Engineer: What surface does this antibody Fv cover on the sulfurtransferase TusD from Sodalis glossinidius?

The target sequence is: MSLDYCLMVTGPAYGNQRASSALQFARALLECGHRLGTVFFYQDGVHNANRLSAPAGDEVDLVRAWHELAQQHQVALHVCAAAALRRGVTDALQASLLKRSGENLQPGFELSGLGSLVQAALGCDRFIQF

The starting design is: VH: QVQLVESGGGVVRPGRSLRLSCAASGFTISDYFMNWVRQAPGKGLEWVAYIVPGTGKKYYRDSVKGRFTISRDDSKNTLYLQMNSLRTEDTAVYYCARIEVSDDSNDPPIWGMDVWGLGTTVTVSS VL: DIVMTQSPLSLSVTPGEPASISCRSSQSLYGVLIPYALDWYLQKPGHSPQLLIYLVSNRFSGVPDRFSGSGSGTEYTLKISRVEAEDVGVYYCMQGLNRPFTFGQGTKLEIK

This is the structural model for those sequences.
């Protein structure tokens, strides 16, 4: 039976295993024939959307891996705007409004509010937090 | 101006079917989580089902799954509950209710059943 | 399923005096993004339910400021600072964290 999943990622791209575990889980559920509608990045998870991240040579480029997953499977990648801005992750619009020198949101990610996450969670069969 | 009006209730014997309607005005039902909630005589409130905005994905309480079908007709702005294989324990007043989930960045999001209909009575008895 | 348990189930109050209704959940209602999806509803005699308080402590539009909500974890409270005749009815808490959404049993408020 195919199920609709929504994931929330609270761990950063690097420094612990939560985000990499979430990506592995996302790939596994898709390979098993389930659907993944949304991945929502909250708290320190917003760093998964920072395109200026520079992983070590032997580390997975998780920011790029999320982008590629979204392209391959049409997964919405939502980033909590408040959590992102507090942590220095921004799109062009918010950077301009806050008079910051540039943007760093990875293509394929979108800033959004908590209402979008609640709607995603209530609209899926399984909601899983990392 | 925002209003929900249920209809289609009645008295039926066990095993029969009824279709409830909930006509909405003042808002577009496909933009909201639309719910059915019921209340047995002298009892409390019991959530029955909702339909997801946009996608129309449907979720039910276990006791009605397989027997009841929630649906909406966007052109008529109307929510439905098709109730099959009715049992005496389905006897209740049935309300439709809208869940508001707002994303206003300046206020805490509203979350709750902010608009309720007047209810329609379903009686299942032999 | 998350079980919501209200106490007391019935309450008789002298007009002008405070009232307090508690609601306990069988598990924490903490949500990381929307903490504590806990609502309070009032059903006046002969009417459909109406939203009073959403997300533990936020008064819905038009609700008098004598109503207040508080709580966290598994324990929640609705307080009415000065009960008025129009407050008569049955009060329900509801959790909206997980399907199925579940209500408490209701607390009937009456005037002495």
């Amino acid at each position: 039976m195919s199920l609709d999943y929504c994931l929330m990622v609270t761990g950063p791209a690097y420094g612990n295993q939560r985000a990499s575990s979430a990506l592995q889980f996302a790939r596994a559920l898709l390979e098993c024939g389930h659907r993944l509608g949304t991945v929502f990045f909250y708290q320190d998870g917003v760093h998964n959307a920072n395109r200026l991240s520079a992983p070590a040579g032997d580390e997975v480029d998780l920011v790029r891996a999320w982008h590629e997953l979204a392209q391959q499977h049409q997964v919405a990648l939502h980033v909590c705007a408040a959590a992102a801005l507090r942590r220095g992750v921004t799109d062009a619009l918010q950077a301009s409004l806050l008079k910051r020198s540039g943007e760093n949101l990875q293509p394929g990610f979108e800033l959004s509010g908590l209402g979008s996450l609640v709607q995603a969670a209530l609209g899926c069969d399984r909601f899983i937090q990392f | 101006q925002v209003q929900l009006v249920e209809s289609g209730g009645g008295v039926v014997r066990p095993g029969r079917s009824l279709r409830l309607s909930c006509a909405a005005s003042g808002f577009t039902i496909s933009d909201y989580f639309m719910n059915w909630v019921r209340q047995a005589p002298g009892k409390g409130l019991e959530w029955v089902a909702y339909i997801v905005p946009g996608t129309g994905k449907k979720y039910y309480r276990d006791s009605v799954k397989g027997r009841f079908t929630i649906s909406r007709d966007d052109s008529k702005n109307t929510l439905y509950l098709q109730m099959n294989s009715l049992r005496t324990e389905d006897t209740a007043v049935y309300y439709c209710a809208r869940i508001e989930v707002s994303d206003d960045s300046n206020d805490p999001p509203i979350w709750g059943m902010d608009v309720w209909g007047l209810g329609t009575t379903v009686t299942v008895s032999s | 399923d998350i079980v919501m348990t209200q106490s007391p189930l019935s309450l008789s109050v002298t007009p002008g005096e405070p009232a307090s209704i508690s609601c306990r959940s069988s598990q924490s209602l903490y949500g990381v993004l929307i903490p504590y999806a806990l609502d309070w509803y009032l059903q006046k005699p002969g009417h459909s339910p109406q939203l009073l308080i959403y997300l533990v402590s936020n008064r819905f539009s038009g609700v008098p400021d004598r109503f207040s909500g508080s709580g966290s974890g598994t324990e929640y409270t609705l307080k009415i600072s000065r009960v008025e005749a129009e407050d008569v009815g049955v009060y329900y808490c509801m959790q909206g964290l997980n399907r199925p959404f579940t209500f408490g049993q209701g607390t009937k408020l009456e005037i002495k």

Analyst: Mainly the helix from Leu114 to Gly123, the following loop and neighboring strands. Binder residues carry HC or LC for heavy or light chain, and unprefixed residues are the target's, all numbered sequentially along each chain. The structures are models, so every binding effect is a prediction rather than a measurement.

Engineer: HC Val101 rests against Gly115, Val118 and Gln119. Does the HC Val101 to Ile variant bind less or more avidly?

Analyst: Slightly more avidly, by prediction, so it becomes the working design. Isoleucine meets the same residues, and its extra carbon probably fits the helix a little more snugly.

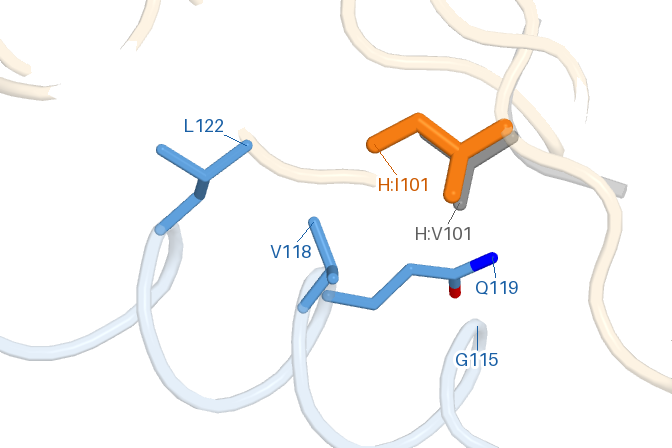
HC Val101 to Ile beside Gly115, Val118 and Gln119, with the old side chain gray, the new one orange and target residues blue. In every panel, a dashed line is a polar contact in that particular model; the discussion ignores those that don't recur across predictions.

Engineer: HC Val52 sits against Gly123. Does HC Val52 to Ala improve recognition?

Analyst: No, predicted recognition worsens slightly. Alanine hardly reaches Gly123, which has no side chain to close the gap.

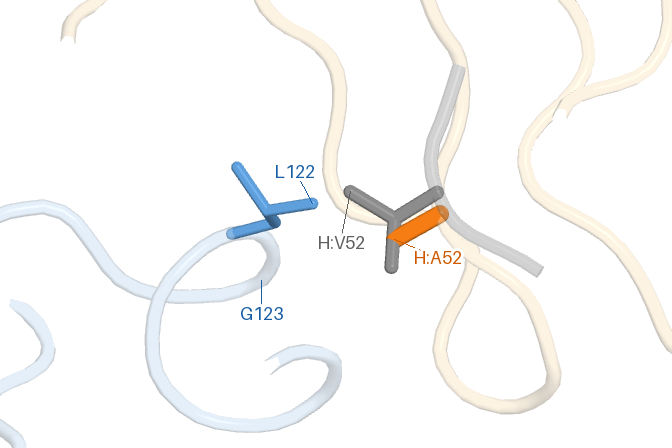
HC Val52 to Ala beside Leu122 and Gly123.

Engineer: LC Val32 touches Met8 and Tyr42. Tell me what LC Val32 to Ile does to affinity.

Analyst: It leaves computed affinity about unchanged, so valine stays. Isoleucine keeps Met8 and exchanges Tyr42 for Phe127 and Gln129, apparently an even trade.

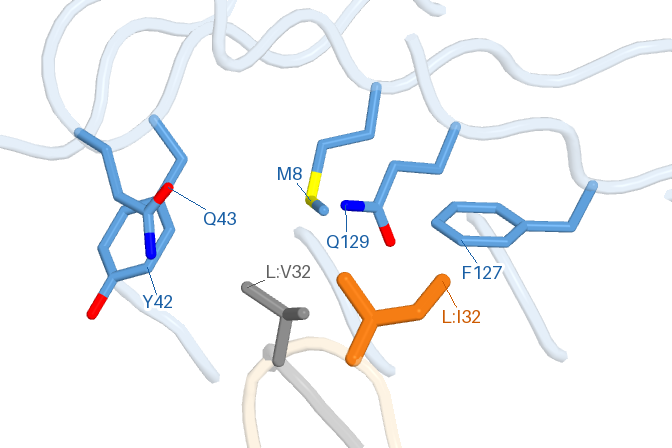
LC Val32 to Ile among Met8, Tyr42, Phe127 and Gln129.

Engineer: HC Asn106 leans on Ala82. Is the HC Asn106 to Gly variant worse at binding?

Analyst: No, they're predicted to be comparable, and asparagine stays. Glycine makes no lasting contact, but HC Asp107 now meets Leu114, which may compensate.

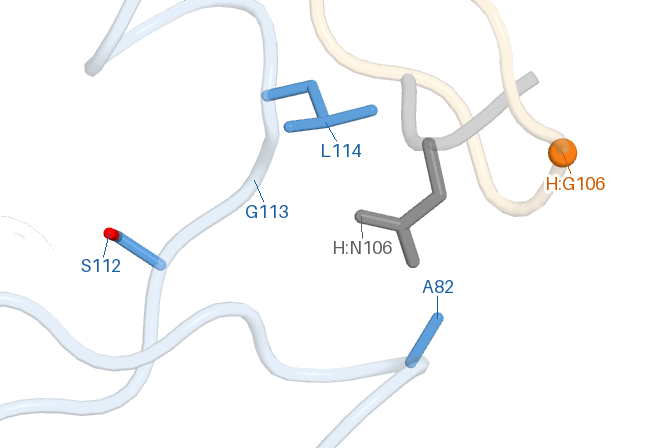
HC Asn106 to Gly near Ala82 and Leu114.

Engineer: Back at the Gly123 contact, in which direction does HC Val52 to Gln push binding?

Analyst: Sharply downward in the prediction. No reliable pose emerges, so contacts can't explain it, though a longer, polar side chain may fit poorly so near the helix.

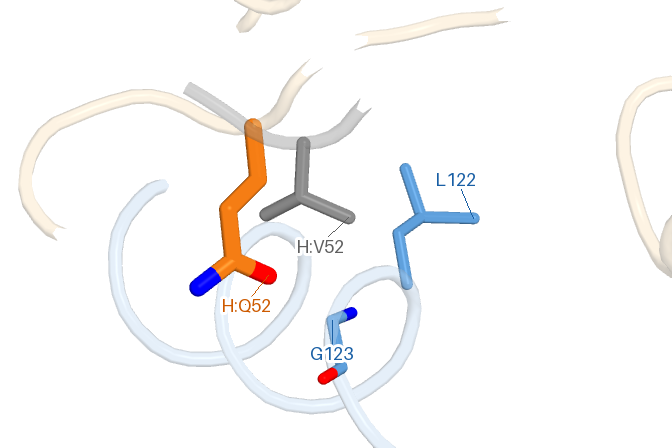
HC Val52 to Gln beside Leu122 and Gly123.

Engineer: In the working design, HC Asp103 hydrogen-bonds to Ser116's side chain and backbone. Does HC Asp103 to Glu retain, exceed or fall short of that design's binding?

Analyst: It retains it, as modelled, and isn't adopted. Glutamate lies against Ser116 and bonds to Gln119, seemingly exchanging one polar partner for another.

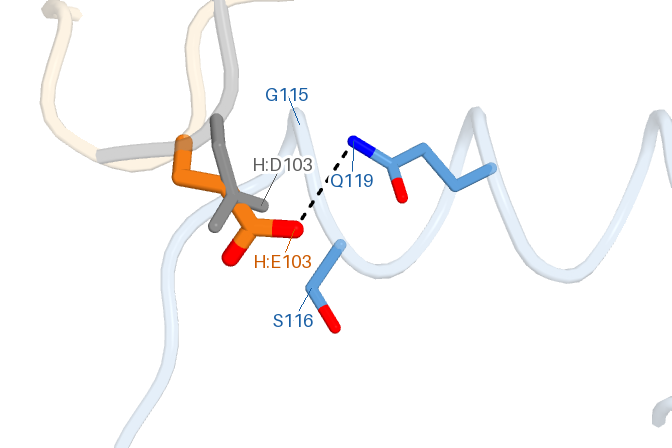
HC Asp103 to Glu near Ser116 and Gln119.

Engineer: HC Tyr59 covers Gly123 through Asp125, hydrogen-bonding to the backbones of Cys124 and Asp125 and to the latter's side chain. Does HC Tyr59 to Gln bind less or more avidly?

Analyst: Far less avidly, by prediction, with no trustworthy pose. Glutamine probably cannot reproduce the ring's packing or the hydroxyl's reach.

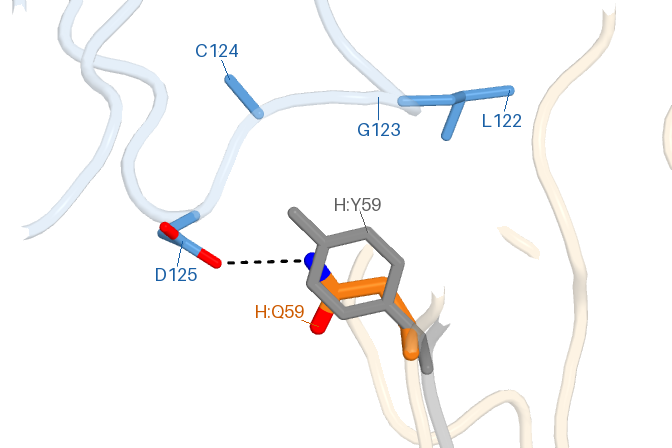
HC Tyr59 to Gln beside Gly123, Cys124 and Asp125.

Engineer: Take HC Ile101 to Val, HC Asp103 to Glu and LC Arg99 to Lys together. The isoleucine lies on the helix, the aspartate bonds to Ser116, and the arginine bonds to the backbones of Leu122 and Cys124. Does recognition improve?

Analyst: No, predicted recognition worsens greatly. Valine and lysine keep their predecessors' partners while glutamate only grazes the target, so contacts hardly explain the size of the drop. The HC substitutions matter little individually, which casts suspicion on lysine or the combination, but lysine isn't tested alone.

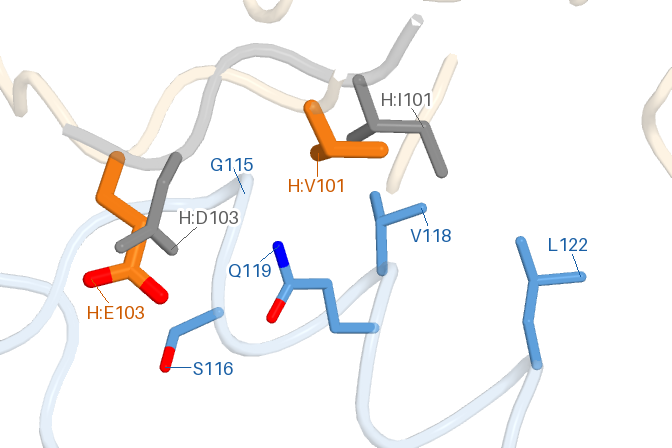
HC Ile101 to Val and HC Asp103 to Glu near Gly115, Ser116, Val118 and Gln119.

Engineer: What do HC Thr55 to Ser, HC Asp103 to Arg and HC Trp111 to Asn do to affinity? The threonine has no stable contact, the aspartate holds Ser116, and the tryptophan now only brushes Val118 and Leu122.

Analyst: They leave expected affinity about unchanged and aren't kept. Arginine bonds to Gln119, while serine and asparagine have no lasting partners. HC Pro53 and HC Pro109 pick up helix contacts that HC Ile101 loses, perhaps evening things out.

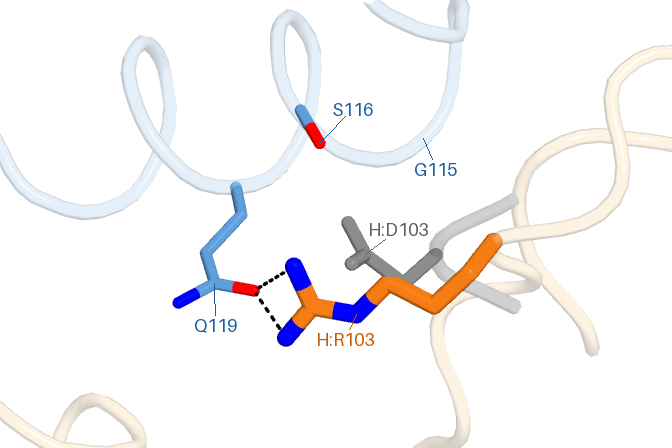
HC Asp103 to Arg near Ser116 and Gln119.

Engineer: Is HC Tyr59 to Trp, replacing the tyrosine bonded to Cys124 and Asp125, worse at binding?

Analyst: Yes, it's predicted to be worse. Tryptophan covers the same residues without the hydrogen bonds, suggesting that a ring alone isn't enough.

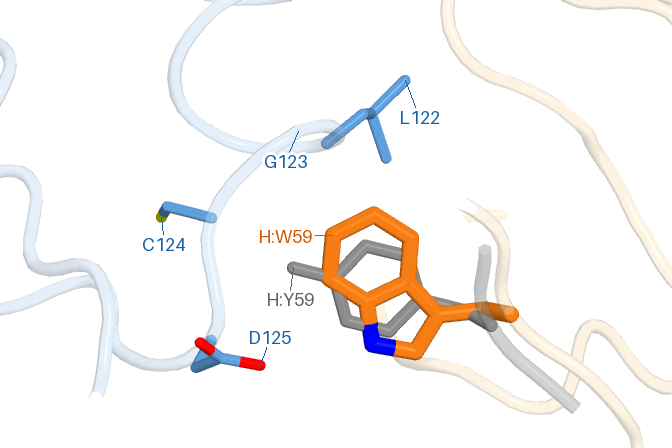
HC Tyr59 to Trp beside Gly123, Cys124 and Asp125.

Engineer: HC Ile101 touches Gly115, Val118 and Gln119. Which way does HC Ile101 to Phe push binding?

Analyst: Downward, in the model. Phenylalanine keeps Gly115 and Gln119 but loses Val118. A flat ring probably fits this spot less well than a branched aliphatic chain.

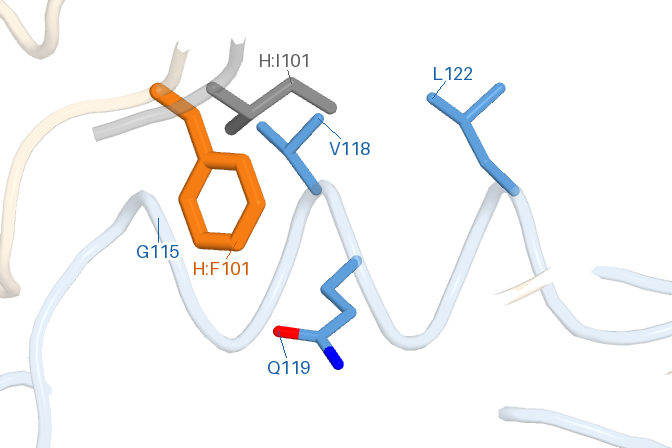
HC Ile101 to Phe beside Gly115, Val118 and Gln119.

Engineer: HC Ser105 has no lasting contact. Does HC Ser105 to Gln retain, exceed or fall short of the working design's binding?

Analyst: It's predicted to retain it, so serine stays. Glutamine reaches Ala81, Leu111 and Ser112, and bonds to Gln94 and the Leu111 backbone. The cost of stripping water from its amide may cancel those gains.

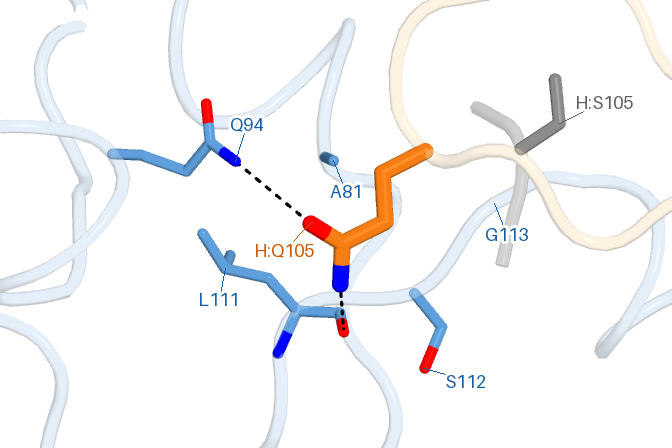
HC Ser105 to Gln near Ala81, Gln94, Leu111 and Ser112, with the old binder laid onto the new pose.

Engineer: Consider HC Phe33 to His, HC Ser105 to Leu and HC Asp107 to Phe. Of the originals, only HC Phe33 has steady partners, Gln119 and Leu122. Does this variant bind less or more avidly?

Analyst: Less avidly, as computed. Histidine keeps only Leu122, leucine meets Ala81 and Ser112, and the new phenylalanine finds no partner. HC Asp103 also loses its Ser116 bonds. A looser hold on the helix is plausible, but no single substitution can be blamed.

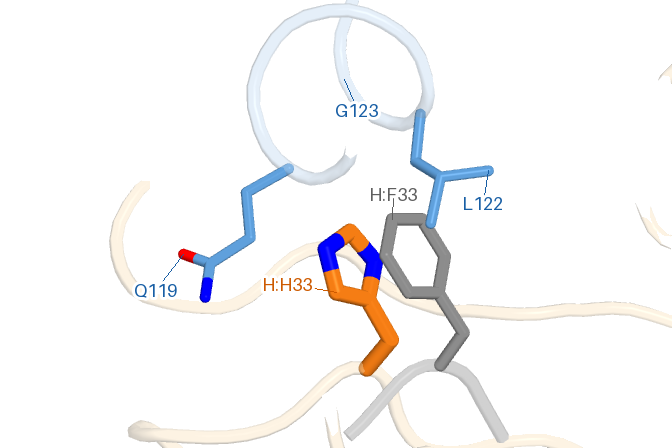
HC Phe33 to His beside Gln119 and Leu122.

Engineer: Does HC Asp103 to Asn, at the Ser116 contact, improve recognition?

Analyst: No, predicted recognition is essentially unaffected, and aspartate stays. Asparagine keeps the Ser116 bonds and also bonds to the Gly115 backbone, so the negative charge seems dispensable.

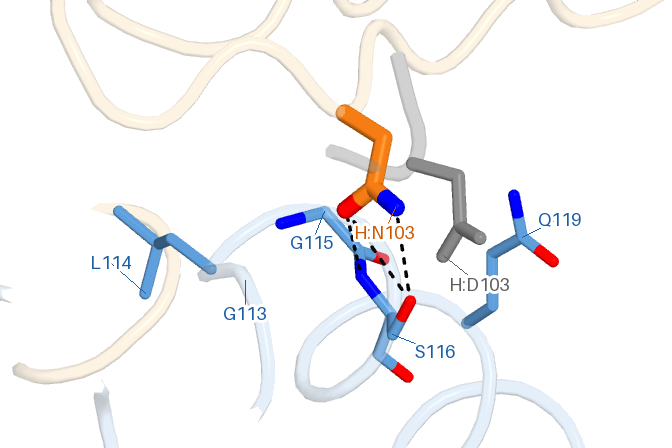
HC Asp103 to Asn near Gly115 and Ser116.

Engineer: LC Leu33 nestles against Met8, Leu117 and Phe127. Tell me what LC Leu33 to Trp does to affinity.

Analyst: It raises predicted affinity slightly and joins the working design. Tryptophan keeps those partners and adds Val118 and Ala121, probably covering more of the hydrophobic patch between helix and strands.

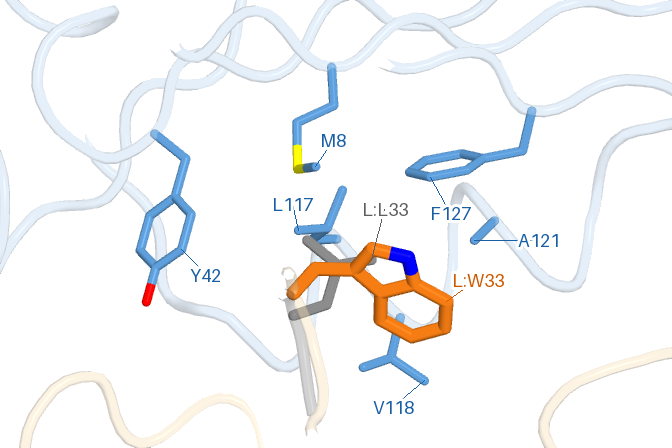
LC Leu33 to Trp among Met8, Leu117, Val118, Ala121 and Phe127.

Engineer: Now HC Ser105 grazes Ala82, HC Asn106 has no steady partner, and LC Ile34 touches Val118. Is a variant with HC Ser105 to Leu, HC Asn106 to Phe and LC Ile34 to Tyr worse at binding?

Analyst: No, it's predicted to be better, and all three carry forward. Leucine meets Ala81 and Ser112, phenylalanine lies across Ala81, Ala82, Leu85 and Gln94, and tyrosine only skims Tyr42 and Leu114. HC Ile101's backbone also gains a bond to Gln119. Burying the largely nonpolar surface around Ala81 probably helps, though the credit belongs to the set.

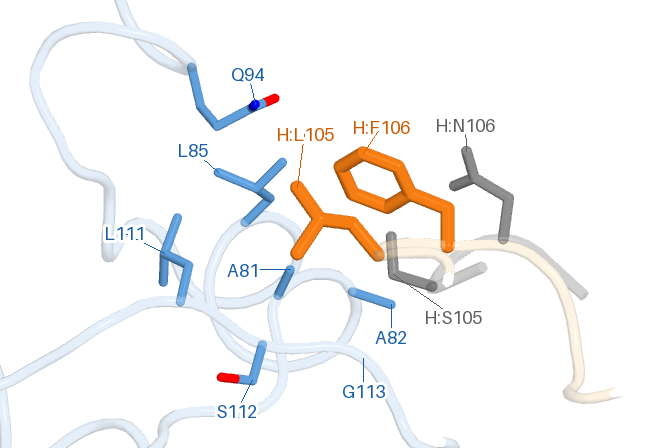
HC Ser105 to Leu and HC Asn106 to Phe near Ala81, Ala82, Leu85, Gln94 and Ser112.

Engineer: Starting from those contacts, in which direction do HC Leu105 to Gly, HC Phe106 to Asn and LC Tyr34 to Ile push binding?

Analyst: Downward, by prediction. Isoleucine regains Val118, but glycine and asparagine let go of the Ala81 patch, and the backbone bond to Gln119 disappears. That supports the patch's value without isolating any residue.

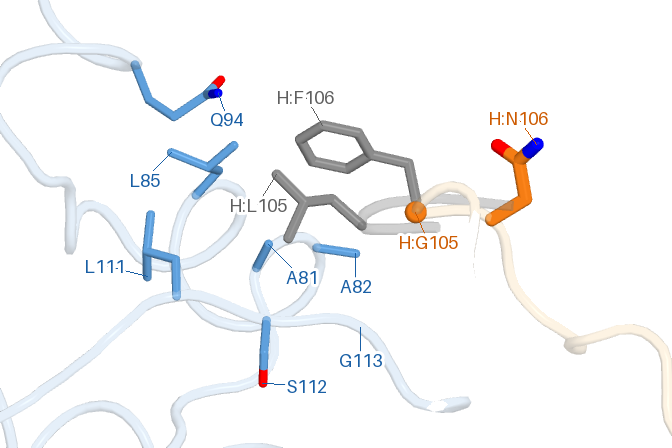
HC Leu105 to Gly and HC Phe106 to Asn near Ala81, Ala82, Leu85, Gln94 and Ser112.

Engineer: Which design comes out best overall?

Analyst: The one carrying HC Ile101, HC Leu105, HC Phe106, LC Trp33 and LC Tyr34. It is predicted to bind far better than the start, with a confidently modelled interface.

Its sequence is: VH: QVQLVESGGGVVRPGRSLRLSCAASGFTISDYFMNWVRQAPGKGLEWVAYIVPGTGKKYYRDSVKGRFTISRDDSKNTLYLQMNSLRTEDTAVYYCARIEISDDLFDPPIWGMDVWGLGTTVTVSS VL: DIVMTQSPLSLSVTPGEPASISCRSSQSLYGVWYPYALDWYLQKPGHSPQLLIYLVSNRFSGVPDRFSGSGSGTEYTLKISRVEAEDVGVYYCMQGLNRPFTFGQGTKLEIK

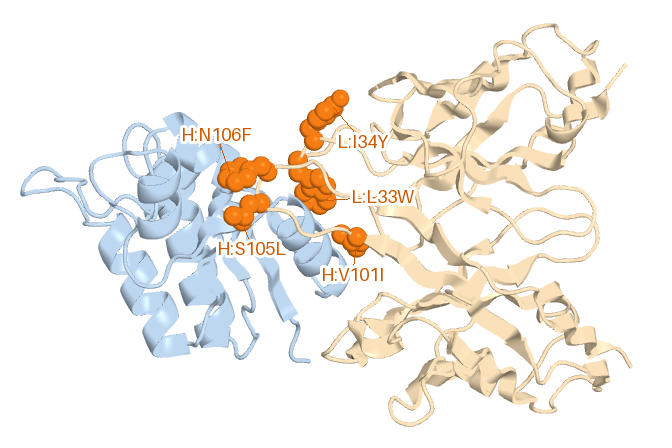
The final complex, with the target pale blue, the binder pale orange and side chains that differ from the start as orange spheres.

Engineer: What does this target want from a binder?

Analyst: The predictions favor close hydrophobic packing along the helix: HC Ile101 at Val118, HC Val52 at Gly123, and the rings of HC Phe33, HC Tyr50 and LC Phe101 around Leu122. Where the helix ends, they favor keeping the hydrogen bonds of HC Tyr59 and LC Arg99. HC Lys57 forms salt bridges with Asp4 and Asp125, though no variant tests it.

They also favor a large aromatic at LC position 33 and, as a set with LC Tyr34, nonpolar side chains at HC positions 105 and 106 over the Ala81 patch. HC position 103 tolerates several hydrogen-bonding side chains. They argue against alanine or glutamine at HC position 52, phenylalanine at HC position 101, and replacing HC Tyr59 with a residue that offers only its packing or only its polarity.